# A nanobody against a Bacteroidales DUF4313 protein

The starting design is a 116-residue nanobody whose three CDR loops sit against the strands and an adjoining loop of a DUF4313 domain-containing protein from Bacteroidales.

Target: MTGMHEKYSWEGIKFEIVFEDSQGNPLDAENMVFRFIYRDEAGQSCIISQNGDERINCVFRDGKLIGIFEPNTFRRGILTVERRFCREDPDFEKGYCPYGRQEATNIKII

Starting nanobody: QVQLQESGGGLVQAGGSLRLSCAASGNISSIVHMGWYRQAPGKEREFVAGIFRGRTYYADSVKGRFTISRDNAKNTVYLQMNSLKPEDTAVYYCAAFDLEDFKDYWGQGTQVTVSS

Predicted structure:
């Protein structure tokens, strides 16, 4: 990413969601199970999630997974995201591994 | 919150079969894995079988003998245990991993005893 994307609170927000393994290889986003919790600096929060065919605030279109926030979802500040996801992983006995981390995004609500 | 209720345990002769059931209730919309674990006396709890996104997974010690299945309409998973051996004797626990709470929920366990 080359900088901060500034959005007015009344704008809609769309972005591609991409998953990679620890070596940087792309993973199949259509089959990822995840729950991402976005928060602004004013106490607003909103989720993007996928579990099979059930999607919240995202769509799979033209081979890409697109996150979508409606206008007026957030009020102000830099969005942070708490990422929780599970992927199929044959190295783990039960066949999947959950992952989680929190980080700032490059999206600022002005 | 998720509640899990196991049933179907009991005493069986070696070579015999049992079918365990686990019914899930409560806020189940964010459950992404359901499965069975077991704990023999003096041993750590170990994975037996699980379902993640419609795919089934088995511990090596039970492959070919146990079959896990799910009835989505009843929110119930089943463990068909065939060709039972005395070393399968354990308390069997149903577990469900919930992505919203990011943790496992556990049933109370059901005893399976395999006599020689």
């Amino acid at each position: 990413m080359t900088g901060m994307h500034e959005k007015y609170s009344w704008e809609g927000i769309k972005f591609e969601i991409v998953f990679e393994d620890s070596q940087g290889n792309p993973l199949d986003a259509e089959n990822m199970v995840f729950r991402f919790i976005y928060r602004d600096e004013a106490g607003q929060s909103c989720i993007i999630s996928q579990n099979g065919d059930e999607r919240i605030n995202c769509v799979f279109r033209d081979g890409k997974l697109i996150g979508i926030f409606e206008p007026n979802t957030f009020r102000r500040g830099i969005l942070t995201v708490e990422r929780r996801f599970c992927r199929e992983d044959p190295d783990f006995e039960k066949g999947y591994c959950p992952y989680g981390r929190q980080e700032a995004t490059n999206i600022k609500i002005i | 919150q998720v509640q899990l209720q196991e049933s179907g345990g009991g005493l069986v002769q070696a070579g015999g079969s049992l079918r365990l059931s686990c019914a899930a209730s409560g806020n189940i919309s964010s459950i992404v894995h359901m499965g069975w674990y077991r704990q023999a006396p003096g041993k750590e709890r170990e994975f037996v079988a699980g379902i993640f996104r419609g795919r089934t997974y088995y511990a090596d010690s039970v492959k070919g003998r146990f079959t896990i299945s799910r009835d989505n309409a009843k929110n119930t998973v089943y463990l068909q245990m065939n060709s039972l051996k005395p070393e399968d004797t354990a308390v069997y626990y149903c577990a469900a991993f919930d992505l919203e709470d990011f943790k496992d929920y556990w049933g109370q366990g059901t005893q399976v005893t395999v006599s020689s």

Numbering is sequential along each chain, without an antibody scheme. The binder's CDR3 lies across target Arg35, Arg84 and Pro98, its CDR2 meets target Glu88, and its CDR1 touches target Val33 and Tyr96. All structures and binding outcomes here are computed, and none has been measured. Each round mutates the parent sequence, the best design so far, and is compared with it.

## Around target Glu88 and Tyr96

Round 1 introduces p.Arg55Asn and p.Tyr57Phe in CDR2, and predicted affinity holds about level. Binder position 55 trades a salt bridge with target Glu88 for a hydrogen bond. Position 57 loses its hydrogen bond to that glutamate but still rests against it, Lys94 and Gly95. Neither original bond appears essential, and the parent stays.

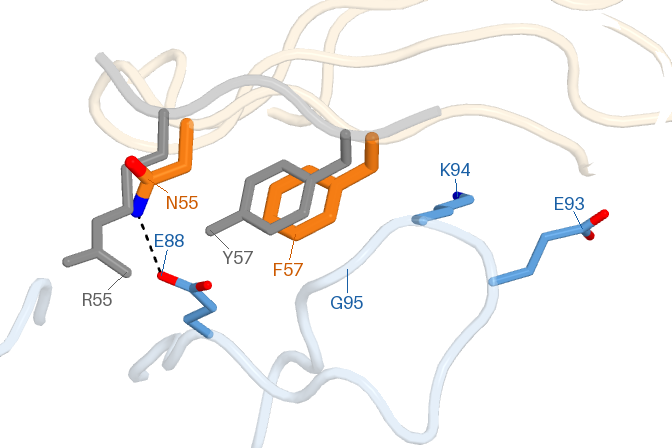
p.Arg55Asn and p.Tyr57Phe near target Glu88 and Lys94, with old side chains gray, new ones orange and target residues blue. Each close-up shows one of several predicted models, with close polar atoms joined by dashes; the text follows the consensus of the predictions, so the two can differ.

With p.Phe97Arg and p.Glu100Tyr in CDR3, round 2 ranks lower. The variant cannot be placed reliably, so only the old contacts offer clues. Binder Phe97 covers target Cys86, Tyr96 and Pro98, probably a poor setting for a charge, while binder Glu100 forms a salt bridge with target Arg35 that tyrosine cannot.

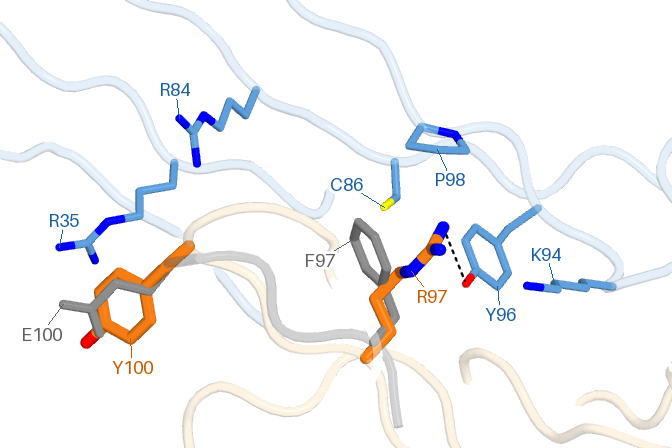
p.Phe97Arg and p.Glu100Tyr beside target Arg35, Cys86, Tyr96 and Pro98.

Round 3 pairs p.His33Trp in CDR1 with p.Tyr57Lys, and the modelled interaction gets stronger. Tryptophan keeps histidine's contact with target Tyr96 and adds a hydrogen bond to the Lys94 backbone. The binder's new lysine leaves target Glu88 and bonds to the backbone of Pro90, Phe92 and Glu93, as suits an amine among carbonyl oxygens. Either may help, and both enter the parent sequence.

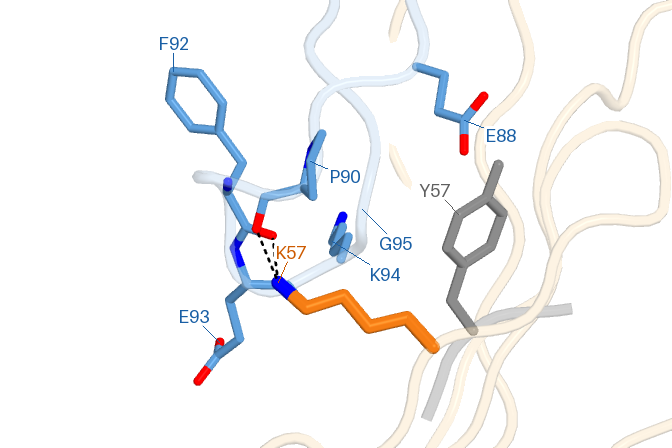
p.Tyr57Lys with target Glu88, Pro90, Phe92 and Glu93.

## The strands bearing target Val33 and Cys86

In round 4, p.Ser29His in CDR1 and p.Leu99Arg in CDR3 make predicted affinity fall sharply, leaving the pose uncertain. Binder Ser29 only grazes target Asn51 and Glu54, but Leu99 nestles against target Val33, Phe34, Arg35 and Arg84. Another arginine there may be repelled.

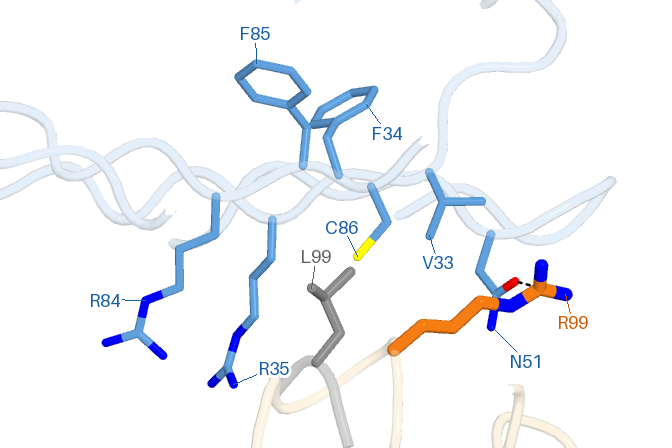
p.Leu99Arg among target Val33, Phe34, Arg35 and Arg84.

Round 5, p.Phe52Gly with p.Arg53Glu in CDR2, is expected to give a much weaker binder. No dependable pose emerges. Glycine removes the ring lying against target Cys86, Glu88 and Tyr96, a plausible cost, while glutamate reverses the charge beside target Val33.

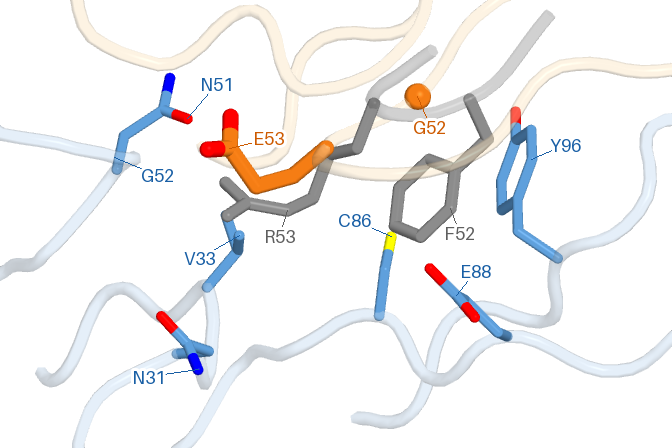
p.Phe52Gly and p.Arg53Glu near target Val33, Cys86, Glu88 and Tyr96.

The CDR3 mutations p.Leu99Trp and p.Phe102Tyr are computed to be unfavorable in round 6, and the placement is unresolved. Tryptophan may be too bulky for leucine's niche, and tyrosine adds a hydroxyl to a ring that contacts target Arg84, Pro98 and Tyr99.

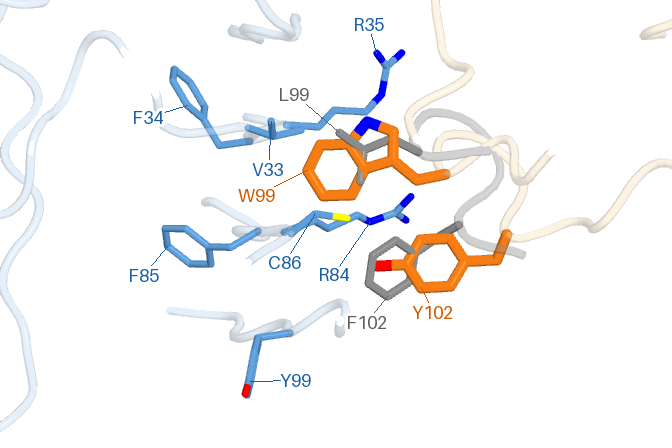
p.Leu99Trp and p.Phe102Tyr with target Val33, Arg35, Arg84 and Tyr99.

## The target loop from Pro90 to Gly95

Round 7 tries p.Trp33Tyr and p.Lys57Tyr, and ranks far lower, without a trustworthy pose. In the parent, both binder residues hydrogen-bond to this loop's backbone. Tyrosine probably reproduces neither the geometry of the indole NH nor the reach of the amine.

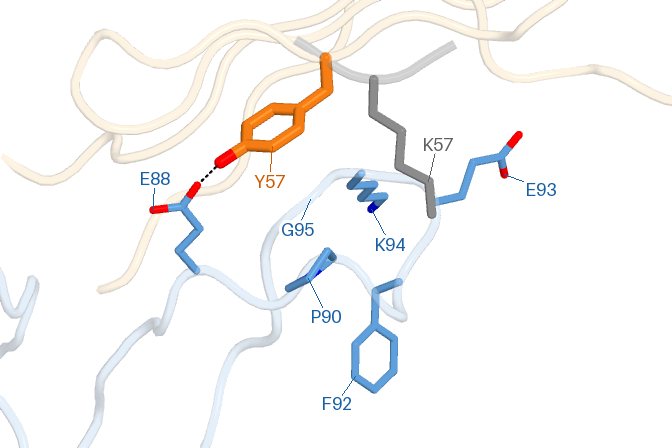
p.Lys57Tyr beside target Pro90, Phe92 and Glu93.

After p.Lys57Met and the CDR3 mutation p.Asp101Glu in round 8, the modelled interaction is much weaker and its geometry unclear. Binder Asp101 only brushes target Arg84, so suspicion falls on methionine, which has roughly lysine's shape but cannot donate hydrogen bonds to the loop.

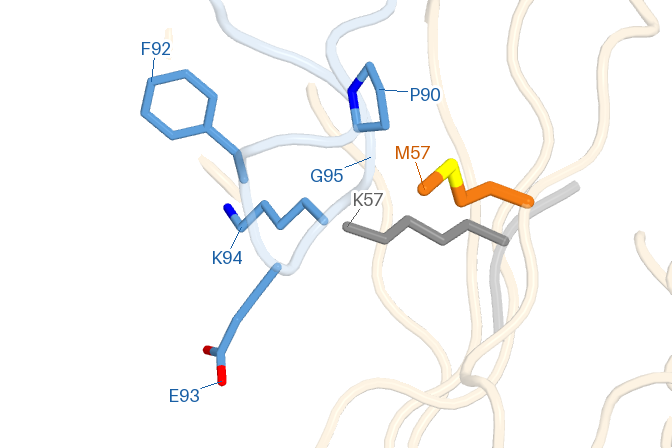
p.Lys57Met against target residues Pro90 and Phe92 to Gly95.

## Target Arg35, Arg84 and the neighboring surface

Round 9 combines p.Leu99Arg with p.Phe102Met, and predicted affinity falls steeply. The pose is unreliable, but as in round 4, a positive charge replaces the leucine near target Arg35 and Arg84. Repulsion could mask any effect of exchanging binder Phe102's ring for a flexible chain.

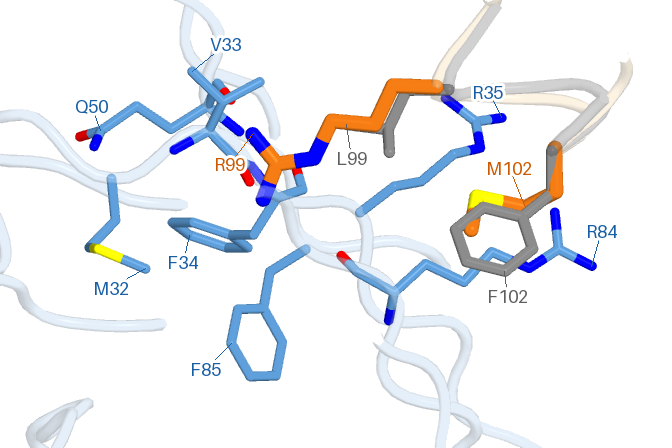
p.Leu99Arg and p.Phe102Met laid onto the earlier design's pose, near target Val33, Arg35 and Arg84.

For p.Ser29Gln with p.Leu99Gln, round 10 ranks about the same, and the parent stays. Binder Gln29 skims target Asn51, and Gln99 retains only leucine's contact with target Val33. Binder Phe102 gains target Phe85 and Cys86, while binder Val32 and Arg53 lose target Val33, and Phe97 loses target Pro98. With this rearrangement, a modest neutral side chain seems tolerable at 99.

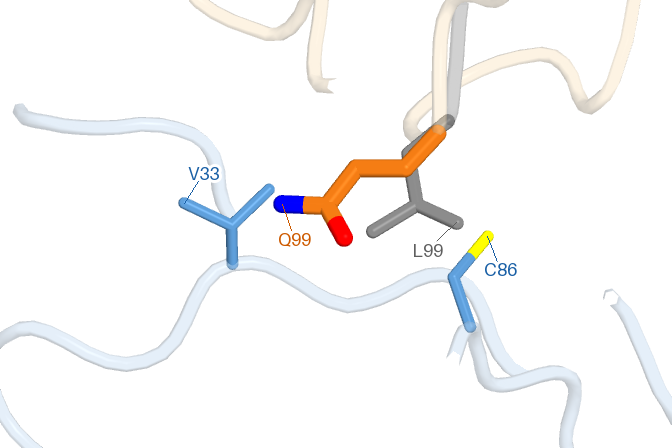
p.Leu99Gln with target Val33 and Cys86, the old binder laid onto the new pose.

Round 11 brings p.Trp33Arg and p.Arg53Lys, computed to be strongly unfavorable, with no settled pose. Lysine preserves the charge beside target Val33. The likelier cause is arginine, which replaces the binder's indole against target Tyr96 and Lys94 with a charge close to that lysine.

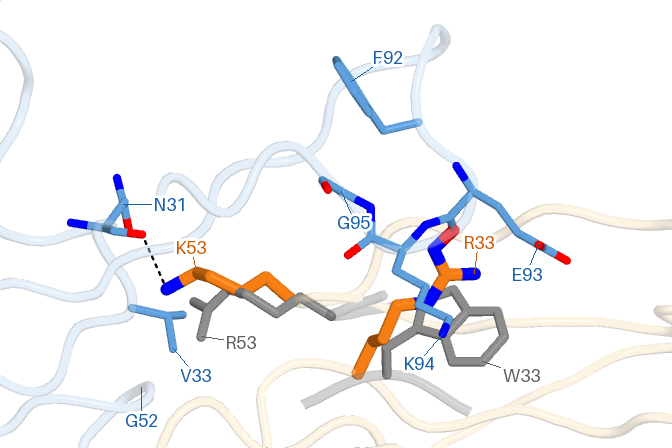
p.Trp33Arg and p.Arg53Lys near target Val33, Glu93 and Lys94.

With p.Glu100Ile and p.Phe102Tyr in round 12, a weaker binder is expected, and its position is uncertain. Isoleucine cannot keep the salt bridge to target Arg35, but tyrosine at binder position 102 also accompanied the decline in round 6, so either could be responsible.

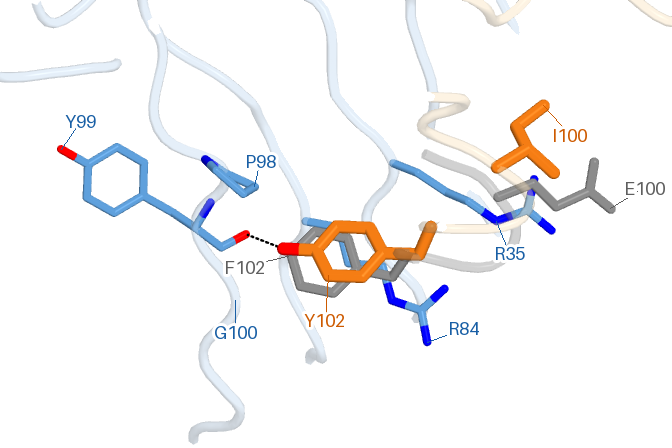
p.Glu100Ile and p.Phe102Tyr beside target Arg35, Arg84 and Pro98.

## From target Asn51 across to Pro98

Round 13 makes p.Ile31Val in CDR1 and p.Phe52Thr, and the modelled interaction gets weaker. Binder position 31, previously just grazing target Asn51, gains a backbone hydrogen bond to it, and framework Tyr37 bonds to target Glu93. However, threonine loses target Cys86 and scarcely reaches Glu88 or Tyr96. Together with round 5, this suggests that position 52 needs bulk.

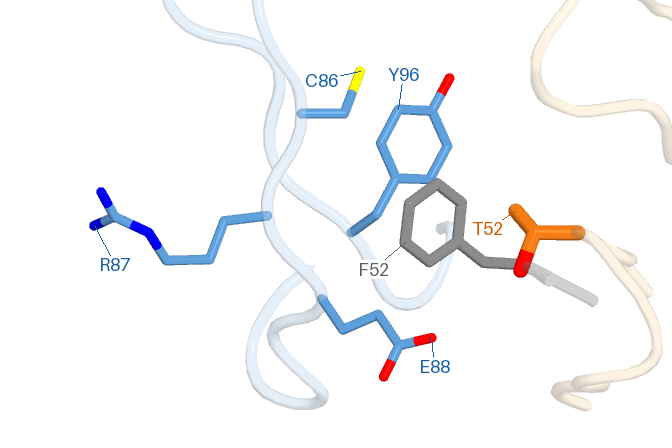
p.Phe52Thr facing target Cys86, Glu88 and Tyr96.

In round 14, p.Phe97Tyr and p.Phe102Leu make predicted affinity rise sharply, and both join the parent sequence. Binder position 97 keeps target Tyr96 and Pro98 but loses Cys86, while position 102 keeps only target Arg84. Binder Ile31 gains a backbone hydrogen bond to target Asn51. These contacts do not explain so large a gain, and neither mutation is tested alone.

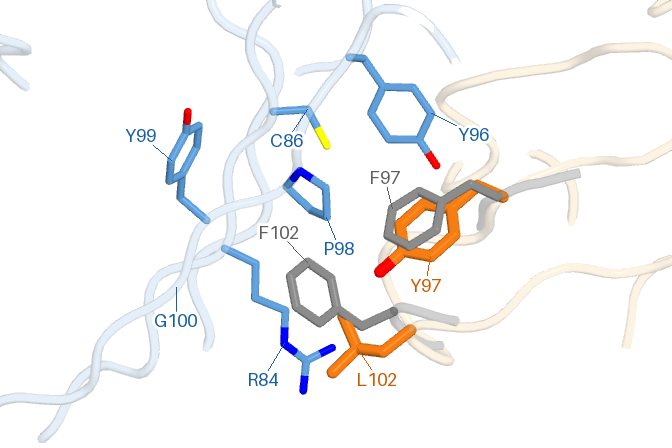
p.Phe97Tyr and p.Phe102Leu with target Arg84, Cys86, Tyr96 and Pro98.

The CDR1 pair p.Ser30Gln and p.Val32Leu ranks far lower in round 15 and cannot be positioned with confidence. Binder Ser30 sits against target Arg35, and Val32 against target Val33. Both replacements are larger, so crowding is a reasonable guess.

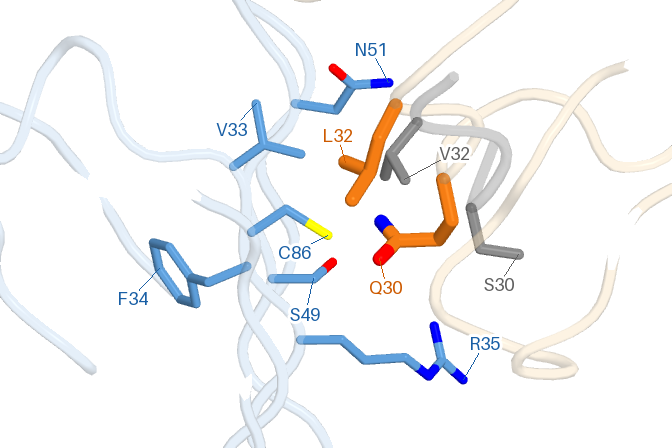
p.Ser30Gln and p.Val32Leu beside target Val33 and Arg35.

Round 16 tests p.Trp33Tyr with p.Arg53Leu, and predicted affinity falls a long way, with the pose in doubt. Leucine cannot make binder Arg53's hydrogen bond to target Asn31. Still, every variant that removes binder Trp33 fares badly, pointing to its hold on target Lys94 and Tyr96.

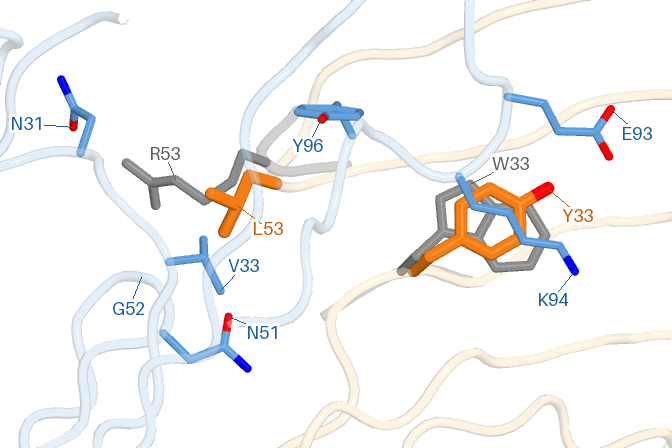
p.Trp33Tyr and p.Arg53Leu near target Asn31, Val33, Lys94 and Tyr96.

Round 17 applies p.Arg53Pro and p.Arg55Gly, and the result is expected to be a stronger binder. Proline gives up the bond to target Asn31 but touches both Val33 and Tyr96, while glycine abandons the salt bridge to target Glu88. Binder Val32 gains target Cys86 and Tyr96, as binder Phe52 loses target Val33, Cys86 and Arg87. A reshaped CDR2 may let the binder settle more snugly. Both mutations are kept.

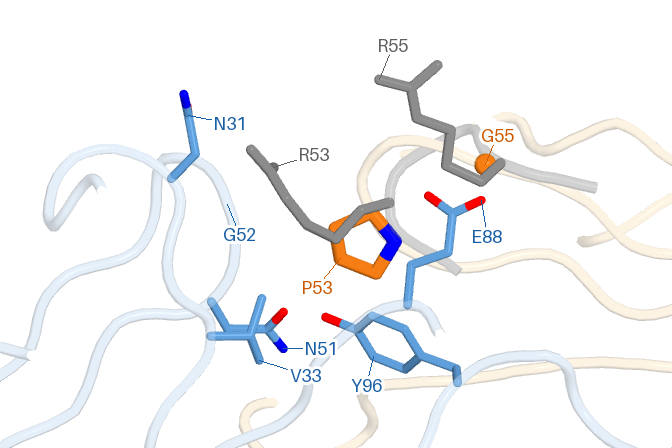
p.Arg53Pro and p.Arg55Gly with target Asn31, Val33, Glu88 and Tyr96.

## The whole interface

The best design carries p.His33Trp, p.Arg53Pro, p.Arg55Gly, p.Tyr57Lys, p.Phe97Tyr and p.Phe102Leu. It ranks far higher than the start, and its interface is predicted with confidence.

Final nanobody: QVQLQESGGGLVQAGGSLRLSCAASGNISSIVWMGWYRQAPGKEREFVAGIFPGGTKYADSVKGRFTISRDNAKNTVYLQMNSLKPEDTAVYYCAAYDLEDLKDYWGQGTQVTVSS

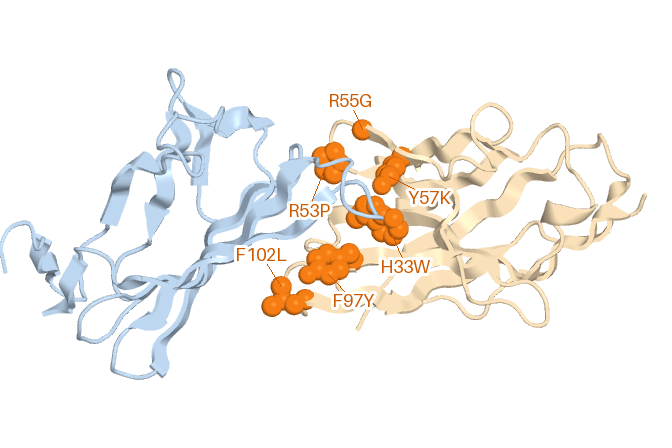
The final complex, with the target pale blue, the binder pale orange and side chains that differ from the start as orange spheres.

Because mutations come in pairs, preferences at single positions remain inferences. The predictions favor gripping the target's Pro90–Gly95 backbone with binder Trp33 and Lys57, and covering target Tyr96 with compact Val32 and Pro53 alongside a bulky Phe52. In CDR3 they favor Tyr97 against target Pro98, paired with Leu102 against target Arg84, plus a medium-sized neutral residue at 99 and an acid at 100 for target Arg35.

They disfavor arginine at binder positions 33, 97 or 99, tryptophan at 99, tyrosine at 102, shrinking 52, enlarging 30 and 32 together, and replacing Trp33 or Lys57. A salt bridge to target Glu88 appears dispensable.